The binder covers a patch of strands and loops on an FHA domain-containing protein from Gemmata, where exposed aromatic rings lie beside acidic side chains. The effects on binding described here, like the structures, are computed predictions and were not measured in experiments.

Target sequence: MNDLEQHAVHQTIPATDPADHQPTAPAVPAVKPKLVVLRGMRIGAEYPVYEGRNVIGRFADKPVDIDLVSQESVEQIWCSRQHAVLVLDDGNVQIEDLNSLNGTWLNGVRVRAGQPRPVKPGDVVQIGTVQMRLMLV

Starting design, a 77-residue minibinder: DFEERFRNPARREHFFEWARRNYGAMLAFMKELLREQFPGFGEGSDPAAVDLDAIPSEIAREVLRGMLDIYERHQRQ

Predicted complex (target, then binder):
Amino acid sequence: MNDLEQHAVHQTIPATDPADHQPTAPAVPAVKPKLVVLRGMRIGAEYPVYEGRNVIGRFADKPVDIDLVSQESVEQIWCSRQHAVLVLDDGNVQIEDLNSLNGTWLNGVRVRAGQPRPVKPGDVVQIGTVQMRLMLV
Amino acid sequence: DFEERFRNPARREHFFEWARRNYGAMLAFMKELLREQFPGFGEGSDPAAVDLDAIPSEIAREVLRGMLDIYERHQRQ
Repeated sequence: MNDLEQHAVHQTIPATDPADHQPTAPAVPAVKPKLVVLRGMRIGAEYPVYEGRNVIGRFADKPVDIDLVSQESVEQIWCSRQHAVLVLDDGNVQIEDLNSLNGTWLNGVRVRAGQPRPVKPGDVVQIGTVQMRLMLV
Repeated sequence: DFEERFRNPARREHFFEWARRNYGAMLAFMKELLREQFPGFGEGSDPAAVDLDAIPSEIAREVLRGMLDIYERHQRQ
């Protein structure tokens, strides 16, 4: 949601942001990897995923890359401050738990610290009680 | 890791967008970073009074400059 009337974000047409695709990208299609919330307090929220390490957690005294504080009530906090890390390496995504209190799951299967697992587009990661789908398009 | 993360300008801008929505958390992080950069910075110190040019890391300067802009805007509102 980002704009206006319609050049996708870079054409002369405004930044306000059609959510729609752009058929005439120059050389390489814009790939915007993201996690999309399926279960949490803000369903549909999107978190960009950047090349390299993306720490998932709850911002307290150190920043995280994917801050899930808005996905949990203040009275029921299941997400650890440093919960999991999503690593994007040239289109290949892996997730690893960072010794979280309440666990990390990939498509319902527990992911443990020290045992990174590949994540494919469309897969669902669960961070505590928050579920998100990986989108690479 | 700070430098690798924030070398990417898009990650800095994403952080600043987050910071505007999460001022208290940003303020805590900014003060922690200032304490690391300036040994005399403490509880009564004014973040806006620091000399950013004294910080060796260009990336740390850029991130702090963005946070200070948010801090100063918040102080006036």

At the start, the binder's Arg5 and Arg11 form salt bridges with target Asp65, and its His14 lies against target Pro48 and Tyr50. Binder Phe15, Trp18, Ala25 and Phe29 gather around target Phe59. Substitutions always refer to the binder, and each trial is compared with the reference, the best design up to that point.

Trial 1 makes His14Arg and Phe29Pro, and the variant is a poorer predicted binder. It has no reliable docked position, so its new contacts are unknown. In the reference, Phe29 rests on target Phe59 and Pro63. Proline removes that ring and may distort the third helix, while arginine may fit badly where His14 meets target Tyr50.

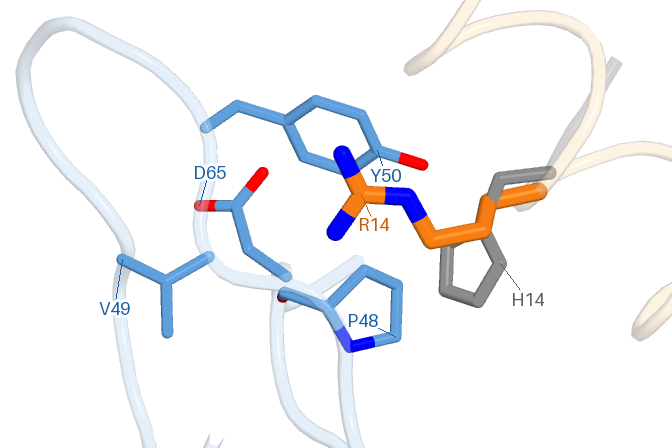
His14Arg, overlaid on the reference pose near target Pro48, Tyr50 and Asp65, with the old side chain gray, the new one orange and target residues blue. These views use one predicted model apiece and draw its polar contacts as dashes; the text follows the consensus of the predictions, so the two can differ.

Trial 2 pairs Ala10Val with Arg11Gln. Predicted affinity is lower, and no dependable complex emerges. Ala10 only grazes target Tyr50, but Arg11, beside it on the second helix, lies against that ring, hydrogen bonds to the backbone of target Glu51 and Arg53, and pairs with Asp65. Glutamine is shorter and neutral, so it probably cannot do all of this.

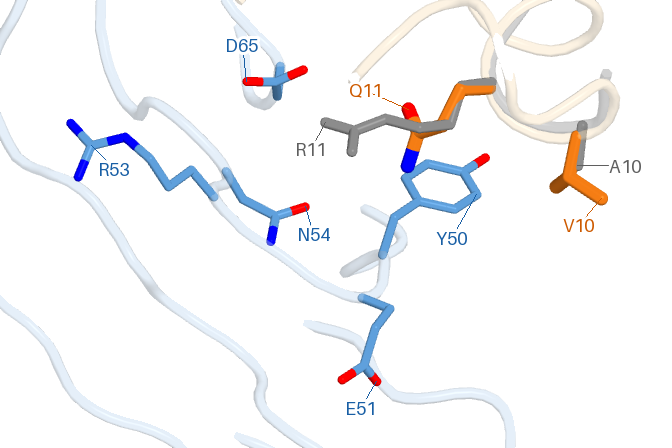
Arg11Gln and Ala10Val, overlaid on the reference pose beside target Tyr50, Glu51, Arg53 and Asp65.

Trial 3 combines Glu17Asp, Ala25Gly and His74Ala, leaving predicted binding about the same. Positions 17 and 74 have no lasting target contact before or after. Gly25 only skims target Phe59 and Ala60, where alanine sat against Phe59, which suggests the methyl group adds little. The reference is unchanged.

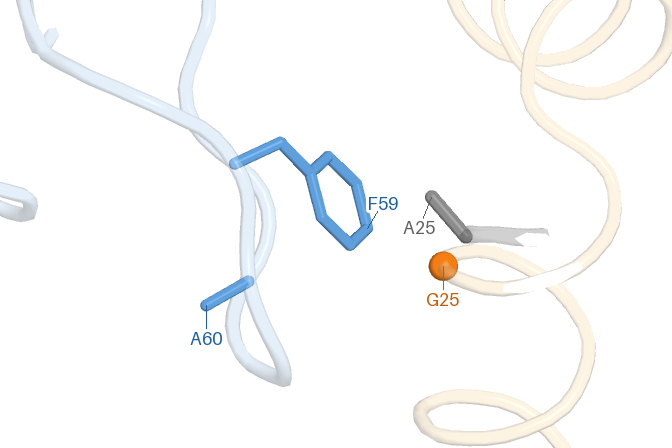
Ala25Gly beside target Phe59 and Ala60.

In trial 4, Arg5Leu, Ala10Ile and Arg11Pro give a design predicted to bind more weakly. Its placement is uncertain, but neither leucine nor proline can replace an arginine's salt bridge to target Asp65. Proline may also disturb the second helix.

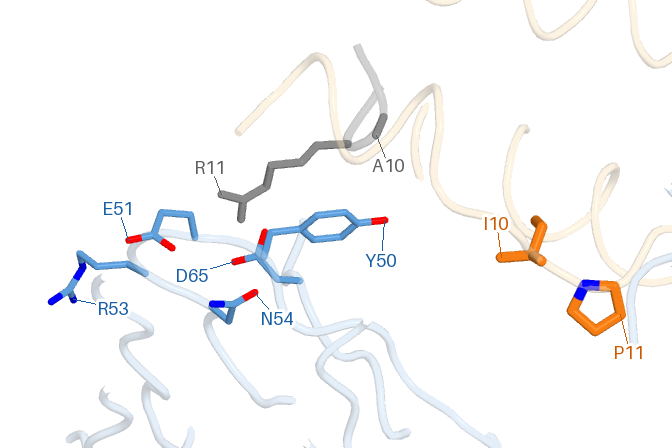
Arg11Pro and Ala10Ile, overlaid on the reference pose near target Tyr50, Arg53 and Asp65.

Trial 5 introduces Arg5Tyr and Arg11Phe. The predicted effect is negative, with no convincing binding mode. A ring at position 11 could in principle lie against target Tyr50, but phenylalanine has no side-chain hydrogen bond donors, and neither new residue offers Asp65 a positive charge.

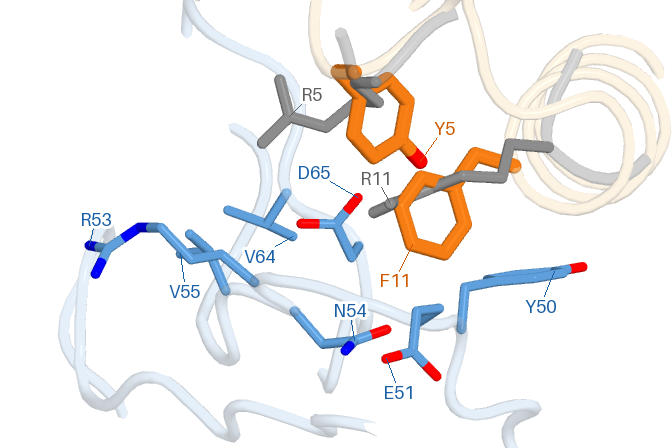
Arg11Phe and Arg5Tyr, overlaid on the reference pose around target Tyr50, Val55 and Asp65.

With Arg5Tyr, His14Arg and Ser45Phe, trial 6 yields a poorer predicted binder that also lacks a clear pose. Arg11 remains, and Ser45 is a loop residue away from the interface. Losing the first helix's salt bridge or crowding position 14 could be responsible, and the added arginine does not rescue the combination.

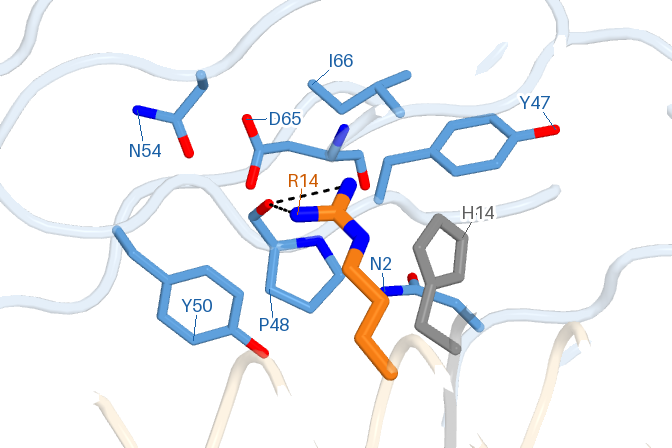
His14Arg with target Pro48, Tyr50 and Asp65.

Trial 7 tests Arg5Met, Phe15Val and Ala25Gln, and predicted affinity is lower. The binder cannot be placed with confidence. Methionine lacks the charge that pairs with target Asp65. Around target Phe59, valine offers less surface than Phe15, and glutamine puts a longer polar group where a methyl sat.

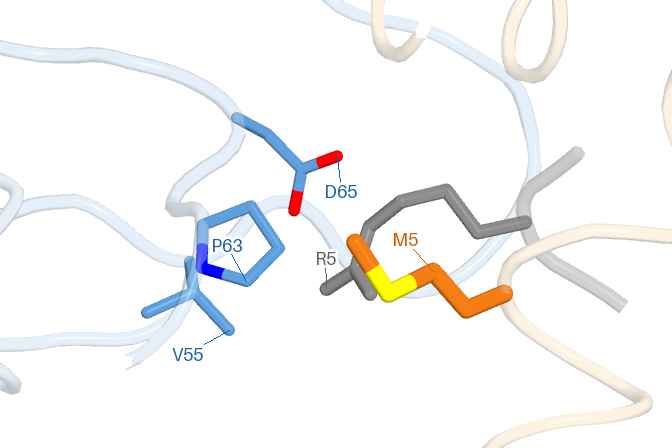
Arg5Met near target Val55, Pro63 and Asp65.

For trial 8, the substitutions are His14Tyr, Phe15Met and Ala25Glu, and the predicted effect is negative. The complex is poorly defined even though both salt-bridging arginines remain, so they appear insufficient alone. Tyrosine may be too large beside target Tyr50, while flexible methionine and charged glutamate may make poor neighbors for target Phe59.

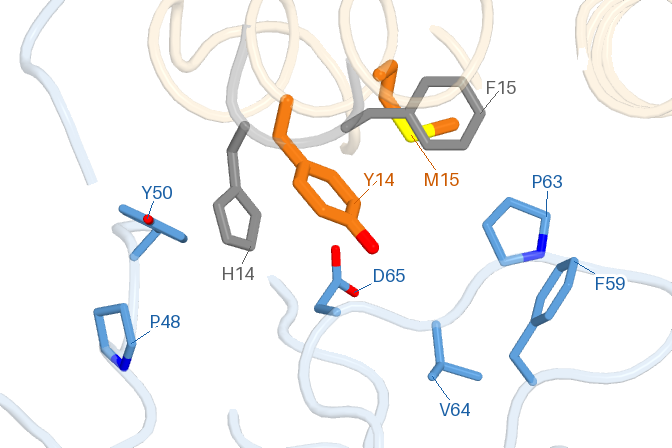
His14Tyr and Phe15Met near target Pro48, Tyr50 and Phe59.

The trial 9 variant carries Ala10Leu, Arg11Tyr and Phe15Asp and is predicted to bind more weakly. No trustworthy pose is found. It gives up Arg11's charge and swaps the ring that meets target Phe59 for a carboxylate, which is likely costly to bury on an already acidic surface.

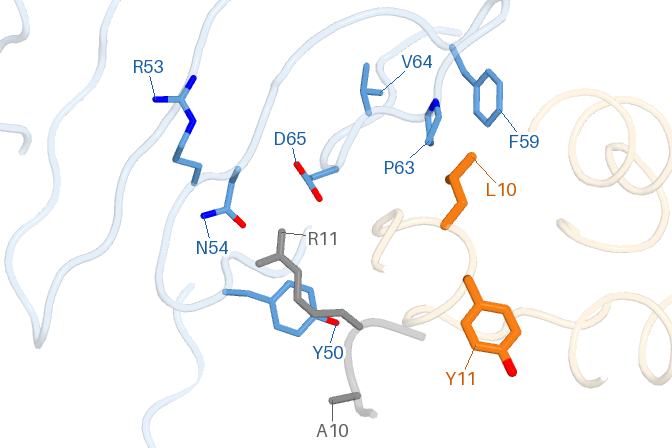
Arg11Tyr and Ala10Leu, overlaid on the reference pose by target Tyr50, Arg53 and Asp65.

Trial 10 brings in His14Asn and Phe29Tyr, producing a better predicted binder. The binder shifts on the target. Asn14 keeps the contact with target Tyr50 but leaves Pro48, and Tyr29 meets target Phe59 and Pro63 just as phenylalanine did. A smaller residue at 14 may let the helix settle more comfortably, though the contacts do not show which change helps. Both carry forward into the new reference.

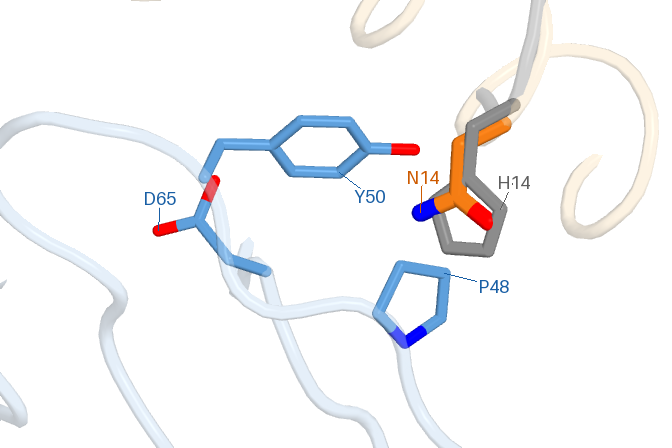
His14Asn beside target Pro48, Tyr50 and Asp65.

Trial 11 adds Asp1Glu and Trp18Ile, and predicted affinity is much higher. Trp18 lay against target Phe59 and Asp67 and hydrogen bonded to the latter. Ile18 gives up that bond but reaches target Val64 and Asp65 as well, while Glu1 just brushes target Val55.

The binder shifts again. Its Arg5 now meets target Pro63, and its Asn14 and Asn22 hydrogen bond to the backbone of target Asp65 and Phe59, respectively. A plausible reading is that compact isoleucine lets the binder seat more snugly than the bulky indole did, although it is not tested apart from Asp1Glu. This design becomes the reference.

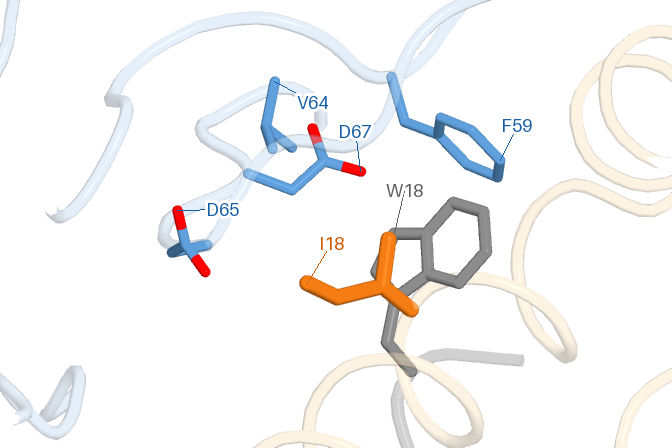
Trp18Ile among target Phe59, Val64, Asp65 and Asp67.

Asn14Asp, Phe15Lys and Ala25Val make up trial 12, whose predicted effect is strongly negative. There is no longer a reliable pose. Aspartate lacks the amide that can donate a hydrogen bond to the backbone of target Asp65, and it may be repelled by that residue's charge. Lysine replaces a ring nestled against target Phe59 and Pro63, and valine may crowd target Phe59 and Ala60.

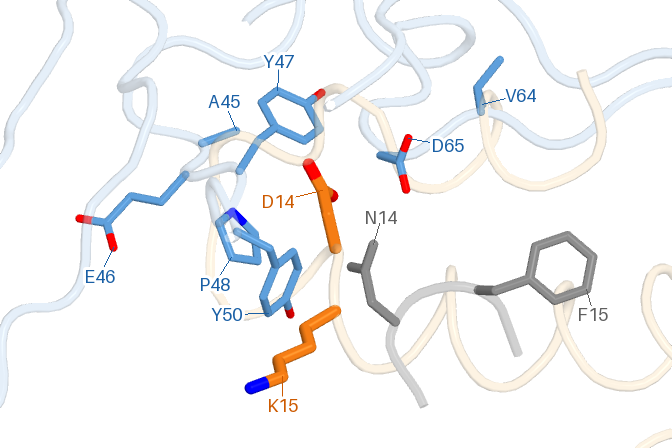
Phe15Lys and Asn14Asp, overlaid on the reference pose near target Tyr50, Val64 and Asp65.

Trial 13, with Arg11Trp and Tyr29Val, is a far poorer predicted binder, and its docking is uncertain. Tryptophan cannot reproduce Arg11's salt bridge to target Asp65, and valine probably falls short of target Phe59 and Pro63, which the tyrosine reaches.

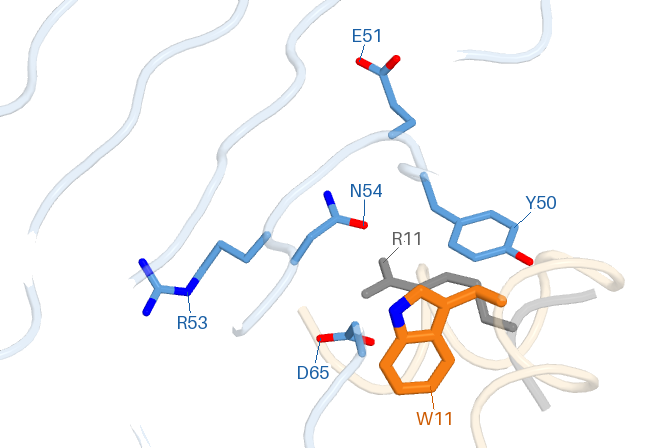
Arg11Trp, overlaid on the reference pose beside target Tyr50, Glu51, Arg53 and Asp65.

Trial 14 applies Arg5Gln and Arg11Met, and predicted affinity is much lower. Here the new contacts can be read. Met11 still touches target Tyr50 and Asp65, but the salt bridge and the backbone bonds to Glu51 and Arg53 are gone. Gln5 loses the other salt bridge and only grazes target Pro63 and Asp65. The bond from binder Asn22 to target Phe59 disappears too. Filling the space is apparently no substitute for the arginines' polar interactions.

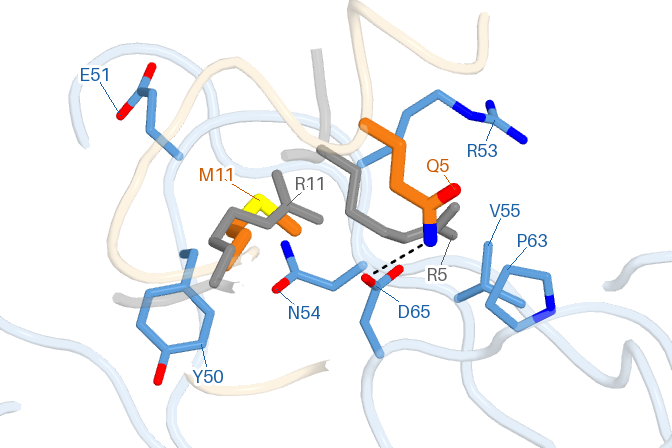
Arg11Met and Arg5Gln with target Tyr50, Glu51, Arg53, Pro63 and Asp65.

In trial 15, Glu3Asp, Met26Gly and Ala60Lys give a design predicted to bind more tightly. Binder positions 3 and 60 stay clear of the target, and position 26 is marginally in contact with target Phe59 both before and after. The contacts do not explain the gain. All three substitutions join the reference.

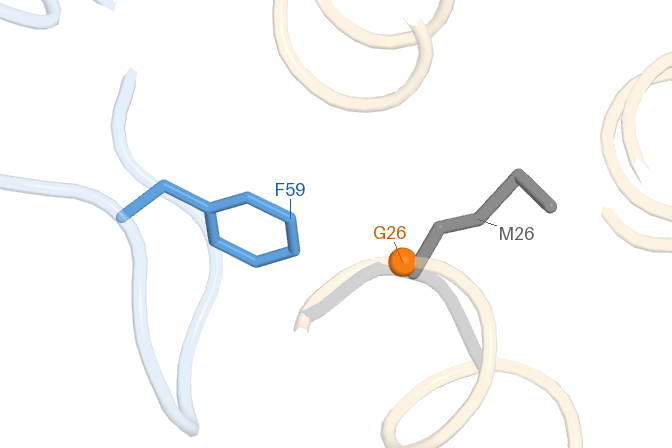
Met26Gly near target Phe59, with the earlier binder overlaid on the new pose.

Trial 16 combines Ala10Glu, Arg11His and Ile18Trp, and the variant is predicted to bind far more weakly, with no well-defined pose. Histidine is short and mostly neutral, a poor match for Arg11's role, and glutamate adds negative charge next door. Tryptophan was accommodated in the earlier poses but may not fit where Ile18 now meets target Phe59, Val64, Asp65 and Asp67.

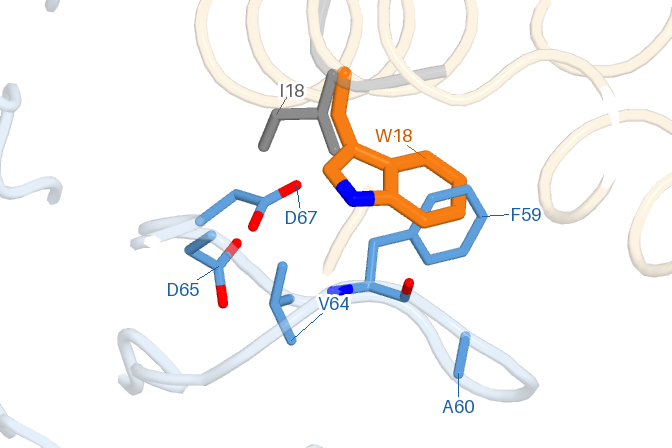
Ile18Trp, overlaid on the reference pose near target Phe59, Val64, Asp65 and Asp67.

The best design overall is the one from trial 15. It carries Asp1Glu, Glu3Asp, His14Asn, Trp18Ile, Met26Gly, Phe29Tyr and Ala60Lys, and is a far better predicted binder than the start, with a confidently modelled interface.

Final sequence: EFDERFRNPARRENFFEIARRNYGAGLAYMKELLREQFPGFGEGSDPAAVDLDAIPSEIKREVLRGMLDIYERHQRQ

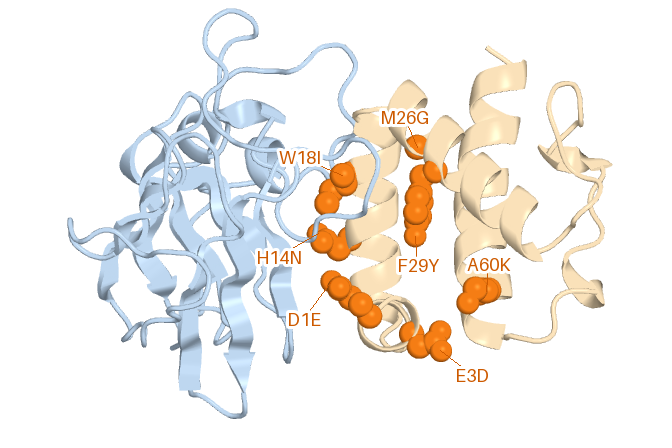
The final complex, with the target pale blue, the binder pale orange and side chains that differ from the start as orange spheres.

Around target Asp65, the predictions favor arginine at binder positions 5 and 11, with Arg11 also lying against target Tyr50 and bonding to the backbone of Glu51 and Arg53. Every variant lacking either arginine fares worse, though neither is replaced in isolation. At position 14 they favor small, neutral asparagine, which touches target Tyr50 and bonds to the backbone of Asp65.

Around target Phe59 and Pro63, they favor nonpolar surface of the proper size: phenylalanine at binder position 15, compact isoleucine at 18, a small residue at 25 and an aromatic ring at 29. In the final model, the binder's Tyr29 and Phe6 rest on Pro63, and its Asn22 bonds to the backbone of Phe59.

Judging from these combined substitutions, the predictions argue against removing the charge at 5 or 11, placing bulky or acidic residues at 14, giving up the rings at 15 and 29, enlarging 25, or putting proline into the contacting helices.